# Substitutions in a minibinder against a CopG family protein

The target was a ribbon-helix-helix protein of the CopG family from Actinomycetota, possibly a single domain of it.

Target sequence: MAGSKQFSVRVATPVFAALERRAREAGESRTALVERYIDEGLRLDAHPRIWFREAGAARRPAILGTRLDVWQVIETIRQNNNSVVEAAEYLEVPLGHVEACVGYYVEYKDEIDEWTAREQEAAEQAETAWRRSHELFA

Starting binder sequence: SDELRELEKEMRLRFMFYISAYRDFLDERESGGGDSDSEAREEEYQRILDAMFERLPEIRELRRRQ

All structures were computed rather than measured, and every verdict on binding is a prediction drawn from a modelled interface.

## E to L at position 10, D to A at position 27

In the model, this candidate looked like neither a better nor a worse binder than its parent, the starting design, which was retained. Both substitutions lay in the binder's first helix. L10 rested against the target's Y90, as E10 had. A27 stayed beside the target's G56 but could not make the aspartate's hydrogen bond to the A57 backbone. The binder's K9 also left the target's Q79. Neither lost contact appeared essential.

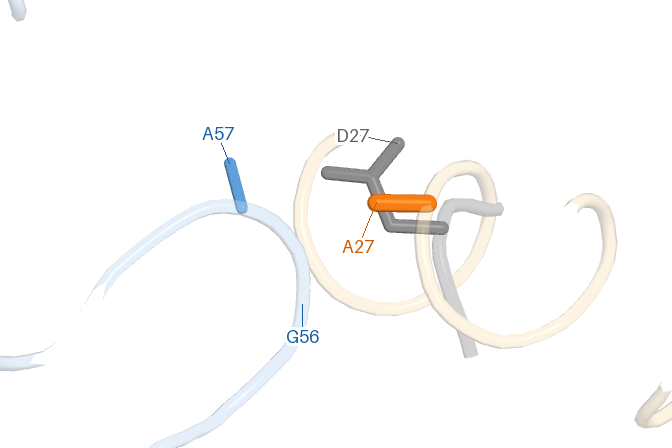
D to A at position 27 near G56 and A57, with the old side chain gray, the new one orange and target residues blue. In every panel, a dashed line is a polar contact in that particular model; the text goes by what most predictions agree on, which may be fewer bonds.

## E to A at position 10, R to H at position 14, R to D at position 23, E to V at position 54

With these substitutions, predicted binding weakened sharply, and the candidate could not be placed reliably on the target. In the parent, R23 had formed a salt bridge with the target's E119, so an aspartate there plausibly turned attraction into repulsion. However, the binder's E10 and R14 had adjoined the target's Y90, and its E54 had touched W130, so the cause remained unsettled.

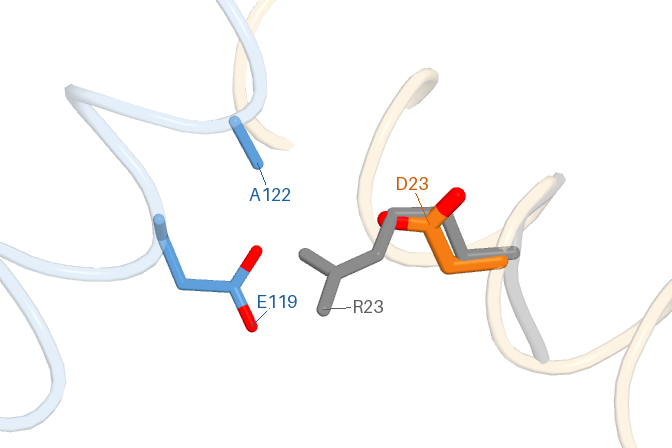
R to D at position 23, with the target's E119 and A122.

## F to T at position 17, F to K at position 53

Against the target, this form was predicted to perform far worse than the parent, with no dependable binding arrangement. The binder's F17 had lain against the target's W71 and Q72, while F53, in the second helix, had covered the target's A126, E127 and W130. A small polar residue and a charged one were probably poor replacements for these broad nonpolar rings.

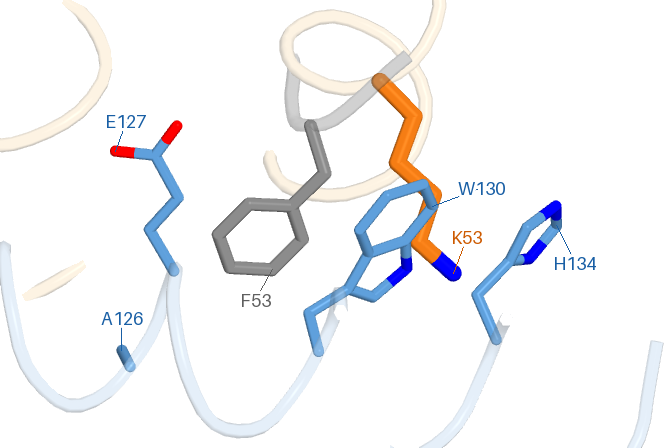
F to K at position 53, overlaid on the parent's pose, with the target's A126, E127, W130 and H134.

## D to A at position 27, D to A at position 50

Under these substitutions, the interface was expected to become neither stronger nor weaker, and the parent stood. The binder again gave up its hydrogen bond to the target's A57 backbone. In the second helix, A50 only grazed the target's W130, to which D50 had been hydrogen bonded. Such bonds may add little when water can replace them.

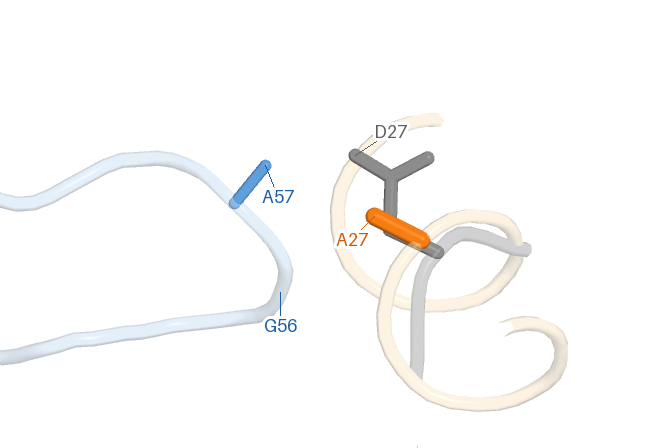
D to A at position 27, with the target's G56 and A57.

## D to A at position 27, S to A at position 31

This variant also looked about equal to the parent in predicted binding and was not adopted. Binder position 31 had no lasting contact with the target as either residue. A27 remained against the target's G56, and the binder's E28 picked up the target's A55. This edge of the interface seemed tolerant.

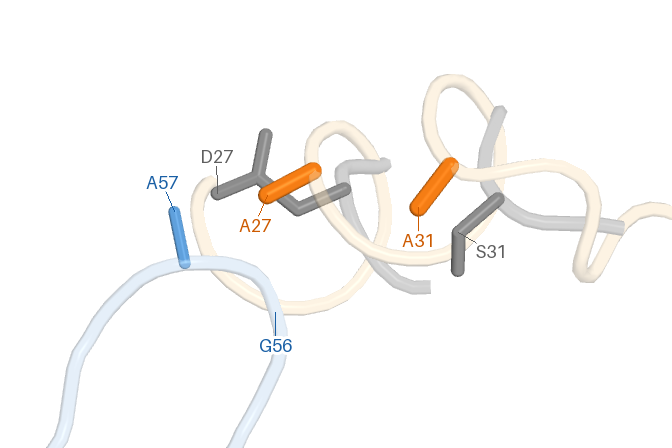
D to A at position 27 and S to A at position 31, with the target's G56 and A57.

## F to W at position 17, L to E at position 56

With this pair, computed binding fell steeply, and no credible complex emerged. Tryptophan may have been too bulky for the site F17 had occupied beside the target's W71 and Q72. The binder's L56 had only brushed the target's E127, but a glutamate there could have brought like charges together.

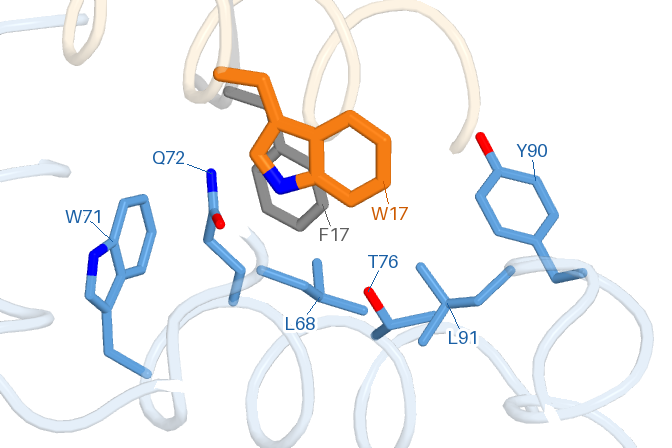
F to W at position 17, with target residues including W71, Q72 and L91.

## R to N at position 12, F to H at position 17, D to E at position 24, R to N at position 60

This form was predicted to perform much worse than the parent, and its placement was uncertain. The binder's R12 had made no persistent contact, but its D24 had paired with the target's R53 and R60, and its own R60 with the target's E127. The substitutions lengthened that acid, removed the charge facing E127 and made the ring at position 17 smaller and more polar. Any of these could have contributed.

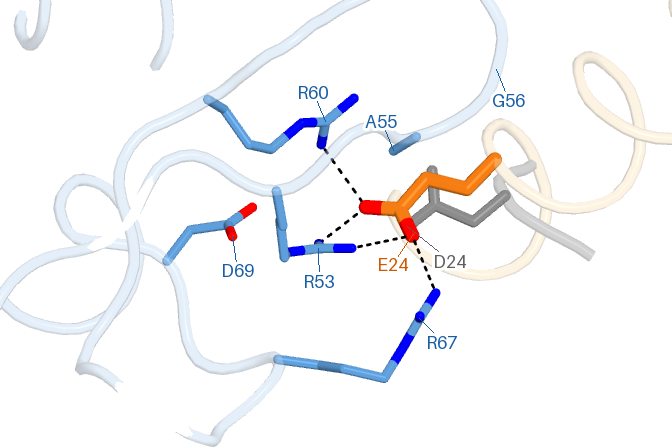
D to E at position 24, with target residues including R53, A55 and R60.

## F to A at position 15, F to V at position 25, E to Q at position 54, P to S at position 57

Under these substitutions, the modelled interface became far stronger, and the candidate became the new parent. A15 gave up the phenylalanine's contacts with the target's A123 and E127, while position 25 stayed out of the interface. Q54 touched the target's W130 as E54 had, and S57 now joined it, where proline had made no regular contact.

Elsewhere, the binder's F17 traded the target's W71 for L91, I19 reached A122, D50 gained a hydrogen bond to H134, and K9 drew back from Q79. Removing a proline may have steadied the second helix, and removing a bulky ring may have let the binder settle differently, but no substitution was isolated.

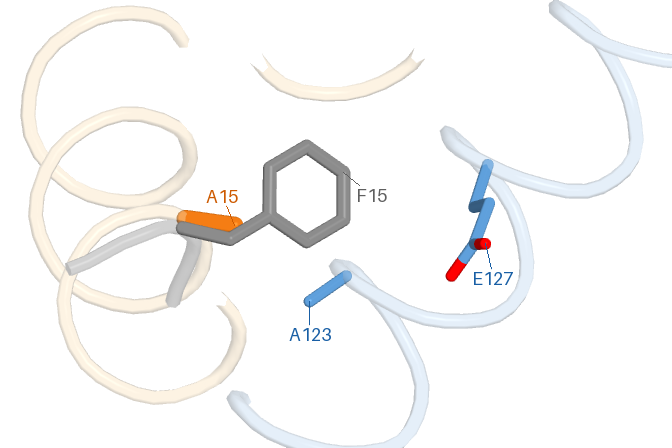
F to A at position 15, with the target's A123 and E127.

## R to K at position 12, Q to E at position 54

The variant looked like neither a better nor a worse predicted binder, so the parent remained. K12 lost the arginine's faint contact with the target's Q120, the restored E54 still touched the target's W130, and the binder's D50 lost its bond to H134. This suggested that neither glutamine at position 54 nor that bond explained the preceding gain.

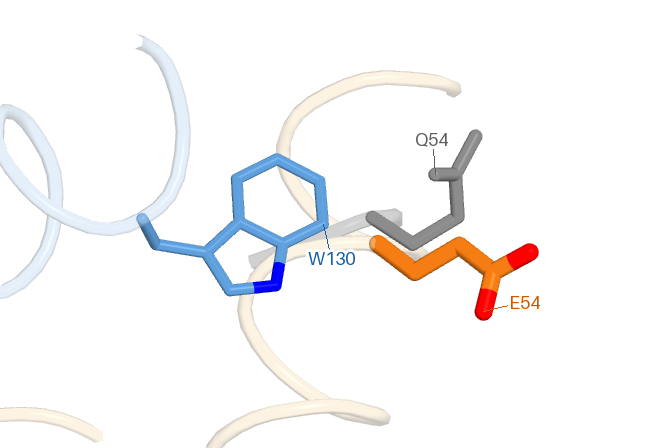
Q to E at position 54, with the target's W130.

## K to R at position 9, E to L at position 10, R to K at position 12, D to A at position 50

With these substitutions, predicted binding held steady, and none was carried forward. R9 formed hydrogen bonds with the target's Q79, including its backbone, where lysine had hardly reached. L10 only skimmed the target's Q79, N80 and Y90, K12 made no stable contact, and A50 lost the bonds to the target's W130 and H134. Gains and losses may have cancelled, or all may have been minor.

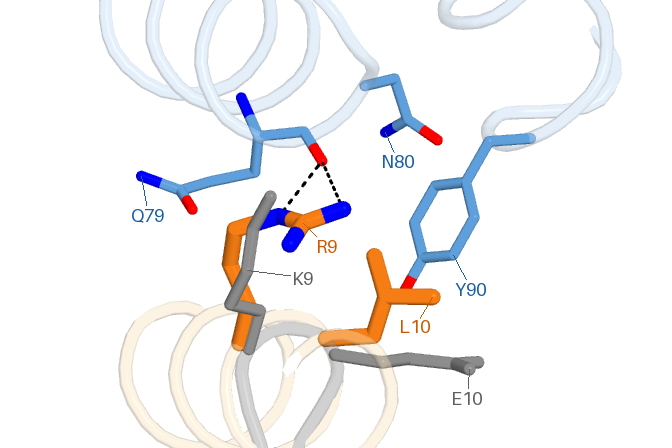
E to L at position 10 and K to R at position 9, with the target's Q79, N80 and Y90.

## L to Q at position 13, F to Y at position 17, D to E at position 50, L to A at position 56

Against the target, this form performed far worse than the parent in the model. L13 had nestled among the target's E75, T76, Q79 and Y90, whereas Q13 lost Y90 and merely grazed the rest. Y17 kept the target's Q72 but lost L91. E50 touched the target's W130 without hydrogen bonding, and position 56 stayed marginal. Added polarity at positions 13 and 17 seemed the likeliest cause.

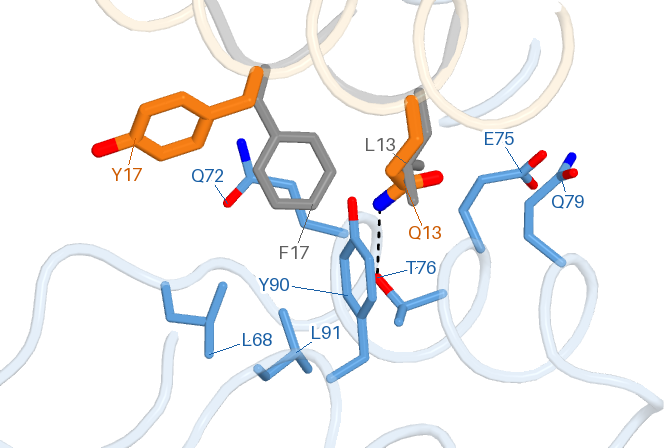
L to Q at position 13 and F to Y at position 17, with target residues including Q72, T76, Y90 and L91.

## F to S at position 17, D to Y at position 27, D to Y at position 50, R to N at position 60

Under these substitutions, the interface was expected to become weaker. S17 hydrogen bonded to the target's Q72 but no longer reached L91. Y27 preserved contact with the target's G56 and A57, and Y50 leaned on W130 without the former hydrogen bonds. N60 lost the salt bridge to the target's E127, although the binder's R12 acquired one. The new polar contacts apparently did not repay the losses.

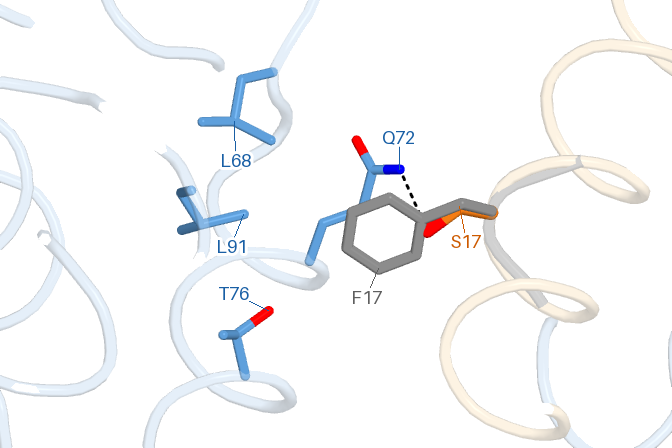
F to S at position 17, with the target's L68, Q72, T76 and L91.

## D to E at position 50, S to E at position 57

This variant looked comparable to the parent in predicted binding and did not replace it. E50 kept a hydrogen bond to the target's W130 but not H134. E57 stayed against W130 and formed a salt bridge with the target's R131, and the binder's R12 paired with E127. Possibly offsetting this, the binder's R60 approached the like-charged R131, and its F17 slipped away from L91.

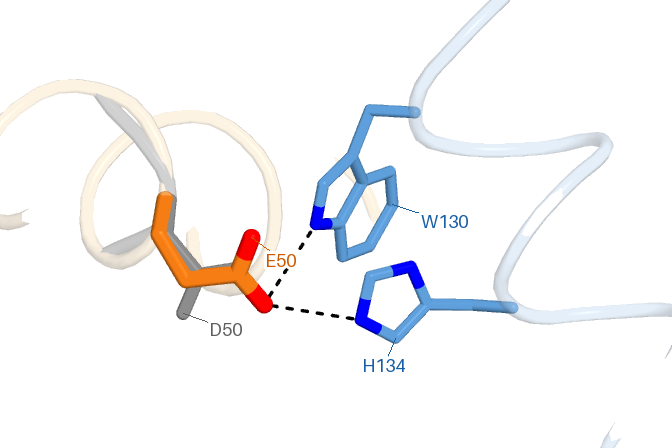
D to E at position 50, with the target's W130 and H134.

## E to Y at position 10, L to Y at position 13, M to N at position 16, S to T at position 20

With these first-helix substitutions, predicted binding weakened greatly. M16 had spanned the target's W71, E119 and Q120, but N16 held only W71. Y13 kept the leucine's neighbors and added a hydrogen bond to the target's T76, while Y10 and T20 made only glancing contacts. The binder's I19 lost the target's A122 and A126, and D24 lost A55, suggesting that the helix sat less snugly.

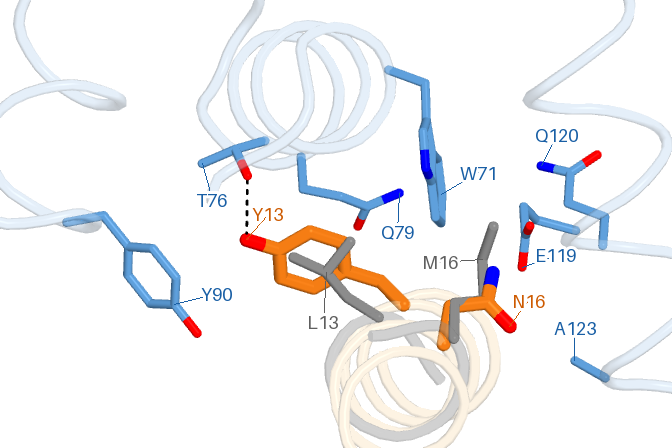
L to Y at position 13 and M to N at position 16, with target residues including W71, T76, Y90 and E119.

## E to Y at position 10, M to S at position 16

This form was predicted to perform worse than the parent. Y10 maintained contact with the target's Y90, but S16 scarcely reached the target's W71 and A123 and lost E119 and Q120. The binder's I19 again left A122. Methionine's long, flexible, nonpolar chain probably filled space that short polar residues could not, although both candidates that replaced it also carried Y10.

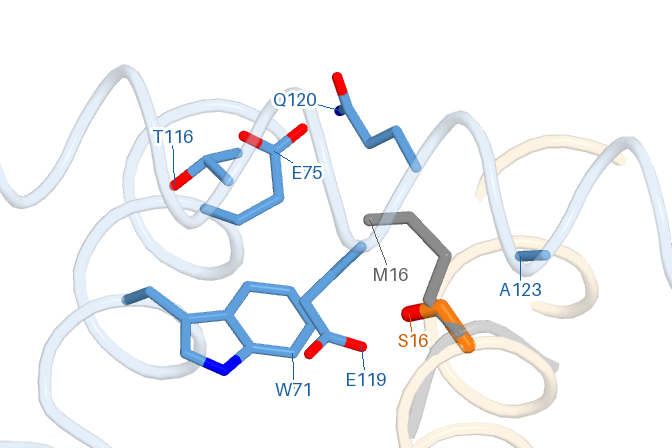
M to S at position 16, with target residues including W71, E119, Q120 and A123.

## F to T at position 17, D to N at position 50

Under this pair, the computed interface became much weaker. T17 made only slight contact with the target's Q72 and lost L91. N50 rested on the target's W130 without hydrogen bonds. Because alanine at position 50 had been tolerated in other candidates, loss of the phenyl ring was the more probable cause.

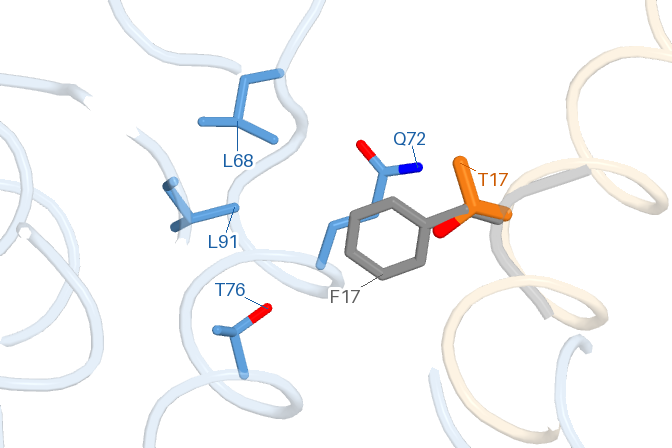
F to T at position 17, with the target's L68, Q72, T76 and L91.

## F to Y at position 17, D to I at position 24, D to Q at position 27, F to Y at position 53

In the model, this variant looked like a worse binder than the parent. Y17 hydrogen bonded to the target's T76 and Q72 backbone but lost L91. I24 kept the target's A55 but could not form the salt bridge to its R60. Q27 retained only the target's G56, while Y53 preserved the phenylalanine's contacts. The binder's L13, M16 and I19 also lost contacts, so extra hydrogen bonds may have come at the expense of fit.

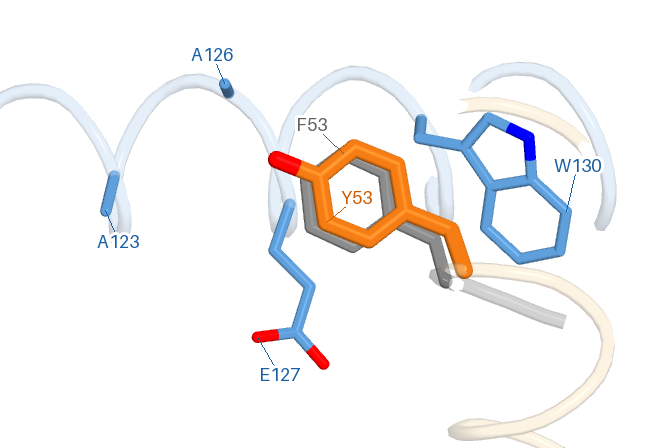
F to Y at position 53, with the target's A123, A126, E127 and W130.

## E to G at position 10, F to K at position 17, E to N at position 28, F to Y at position 53

With these substitutions, predicted binding dropped sharply, and no trustworthy pose was found. K17 put a charge where phenylalanine had met the target's Q72 and L91, and G10 removed the side chain facing Y90 while possibly loosening the helix. These seemed likelier causes than the other changes, since the binder's E28 had been peripheral and Y53 had previously kept its contacts.

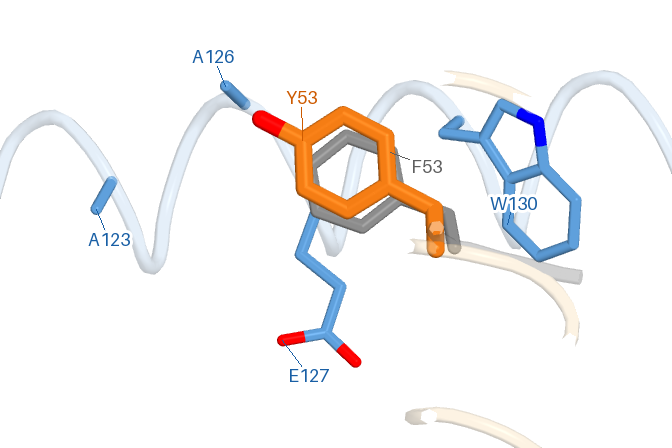
F to Y at position 53, shown with the target's A123, A126, E127 and W130.

## E to L at position 10, I to V at position 19

Against the target, this form was predicted to perform better than the parent, and both substitutions were kept. L10 lay against the target's Y90, as glutamate had. The shorter V19 retained the target's A122 and A123 but released A126. Nearby, the binder's S20 gained a hydrogen bond to the target's E119, and R23 gained contact with A122, although the binder's R60 neared the like-charged R131. Valine may have allowed closer seating. Earlier candidates carrying L10 had shown no gain, but neither substitution was tested alone.

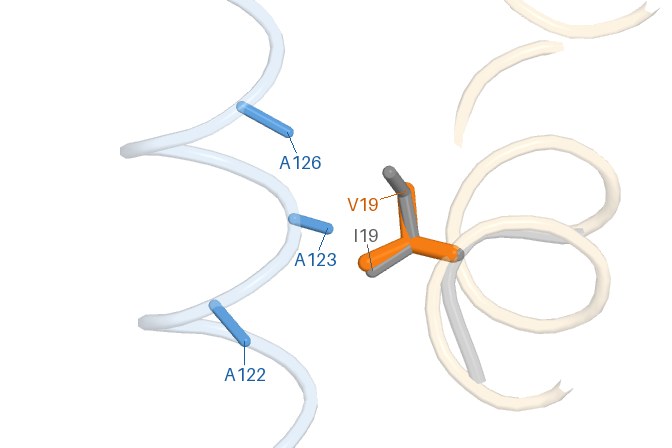
I to V at position 19, with the target's A122, A123 and A126.

## The best design and what the predictions favored

That candidate was the best overall, with a confidently modelled interface and predicted binding far better than at the start. It carried L10, A15, V19, V25, Q54 and S57.

Final binder sequence: SDELRELEKLMRLRAMFYVSAYRDVLDERESGGGDSDSEAREEEYQRILDAMFQRLSEIRELRRRQ

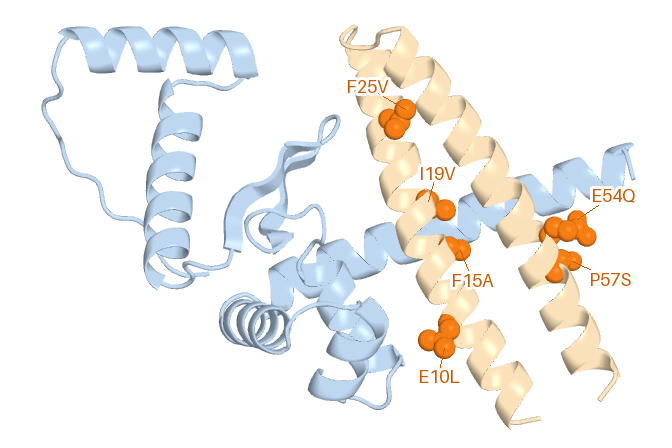
The final complex, with the target pale blue, the binder pale orange and side chains that differ from the start as orange spheres.

The predictions favored a nonpolar face on the binder's first helix: leucine at position 13 against the target's T76, Q79 and Y90, methionine at 16 across W71, E119 and Q120, and phenylalanine at 17 against Q72 and L91. Every candidate that replaced one of these fared worse, though always with other substitutions present. A compact valine at 19 suited the target's A122 and A123.

On the second helix, the favored designs kept phenylalanine at 53 over the target's A126, E127 and W130, with serine or glutamate rather than proline at 57. They also kept complementary charges, with the binder's R23, D24 and R60 facing the target's E119, R60 and E127, respectively. Binder positions 10, 27, 50 and 54 accepted some variation.

The changes to avoid, on these predictions, were polar, charged or oversized residues at binder positions 13, 16 and 17, and probably lysine at 53 or an acid at 23. Close nonpolar fit appeared to matter more to this target than additional hydrogen bonds.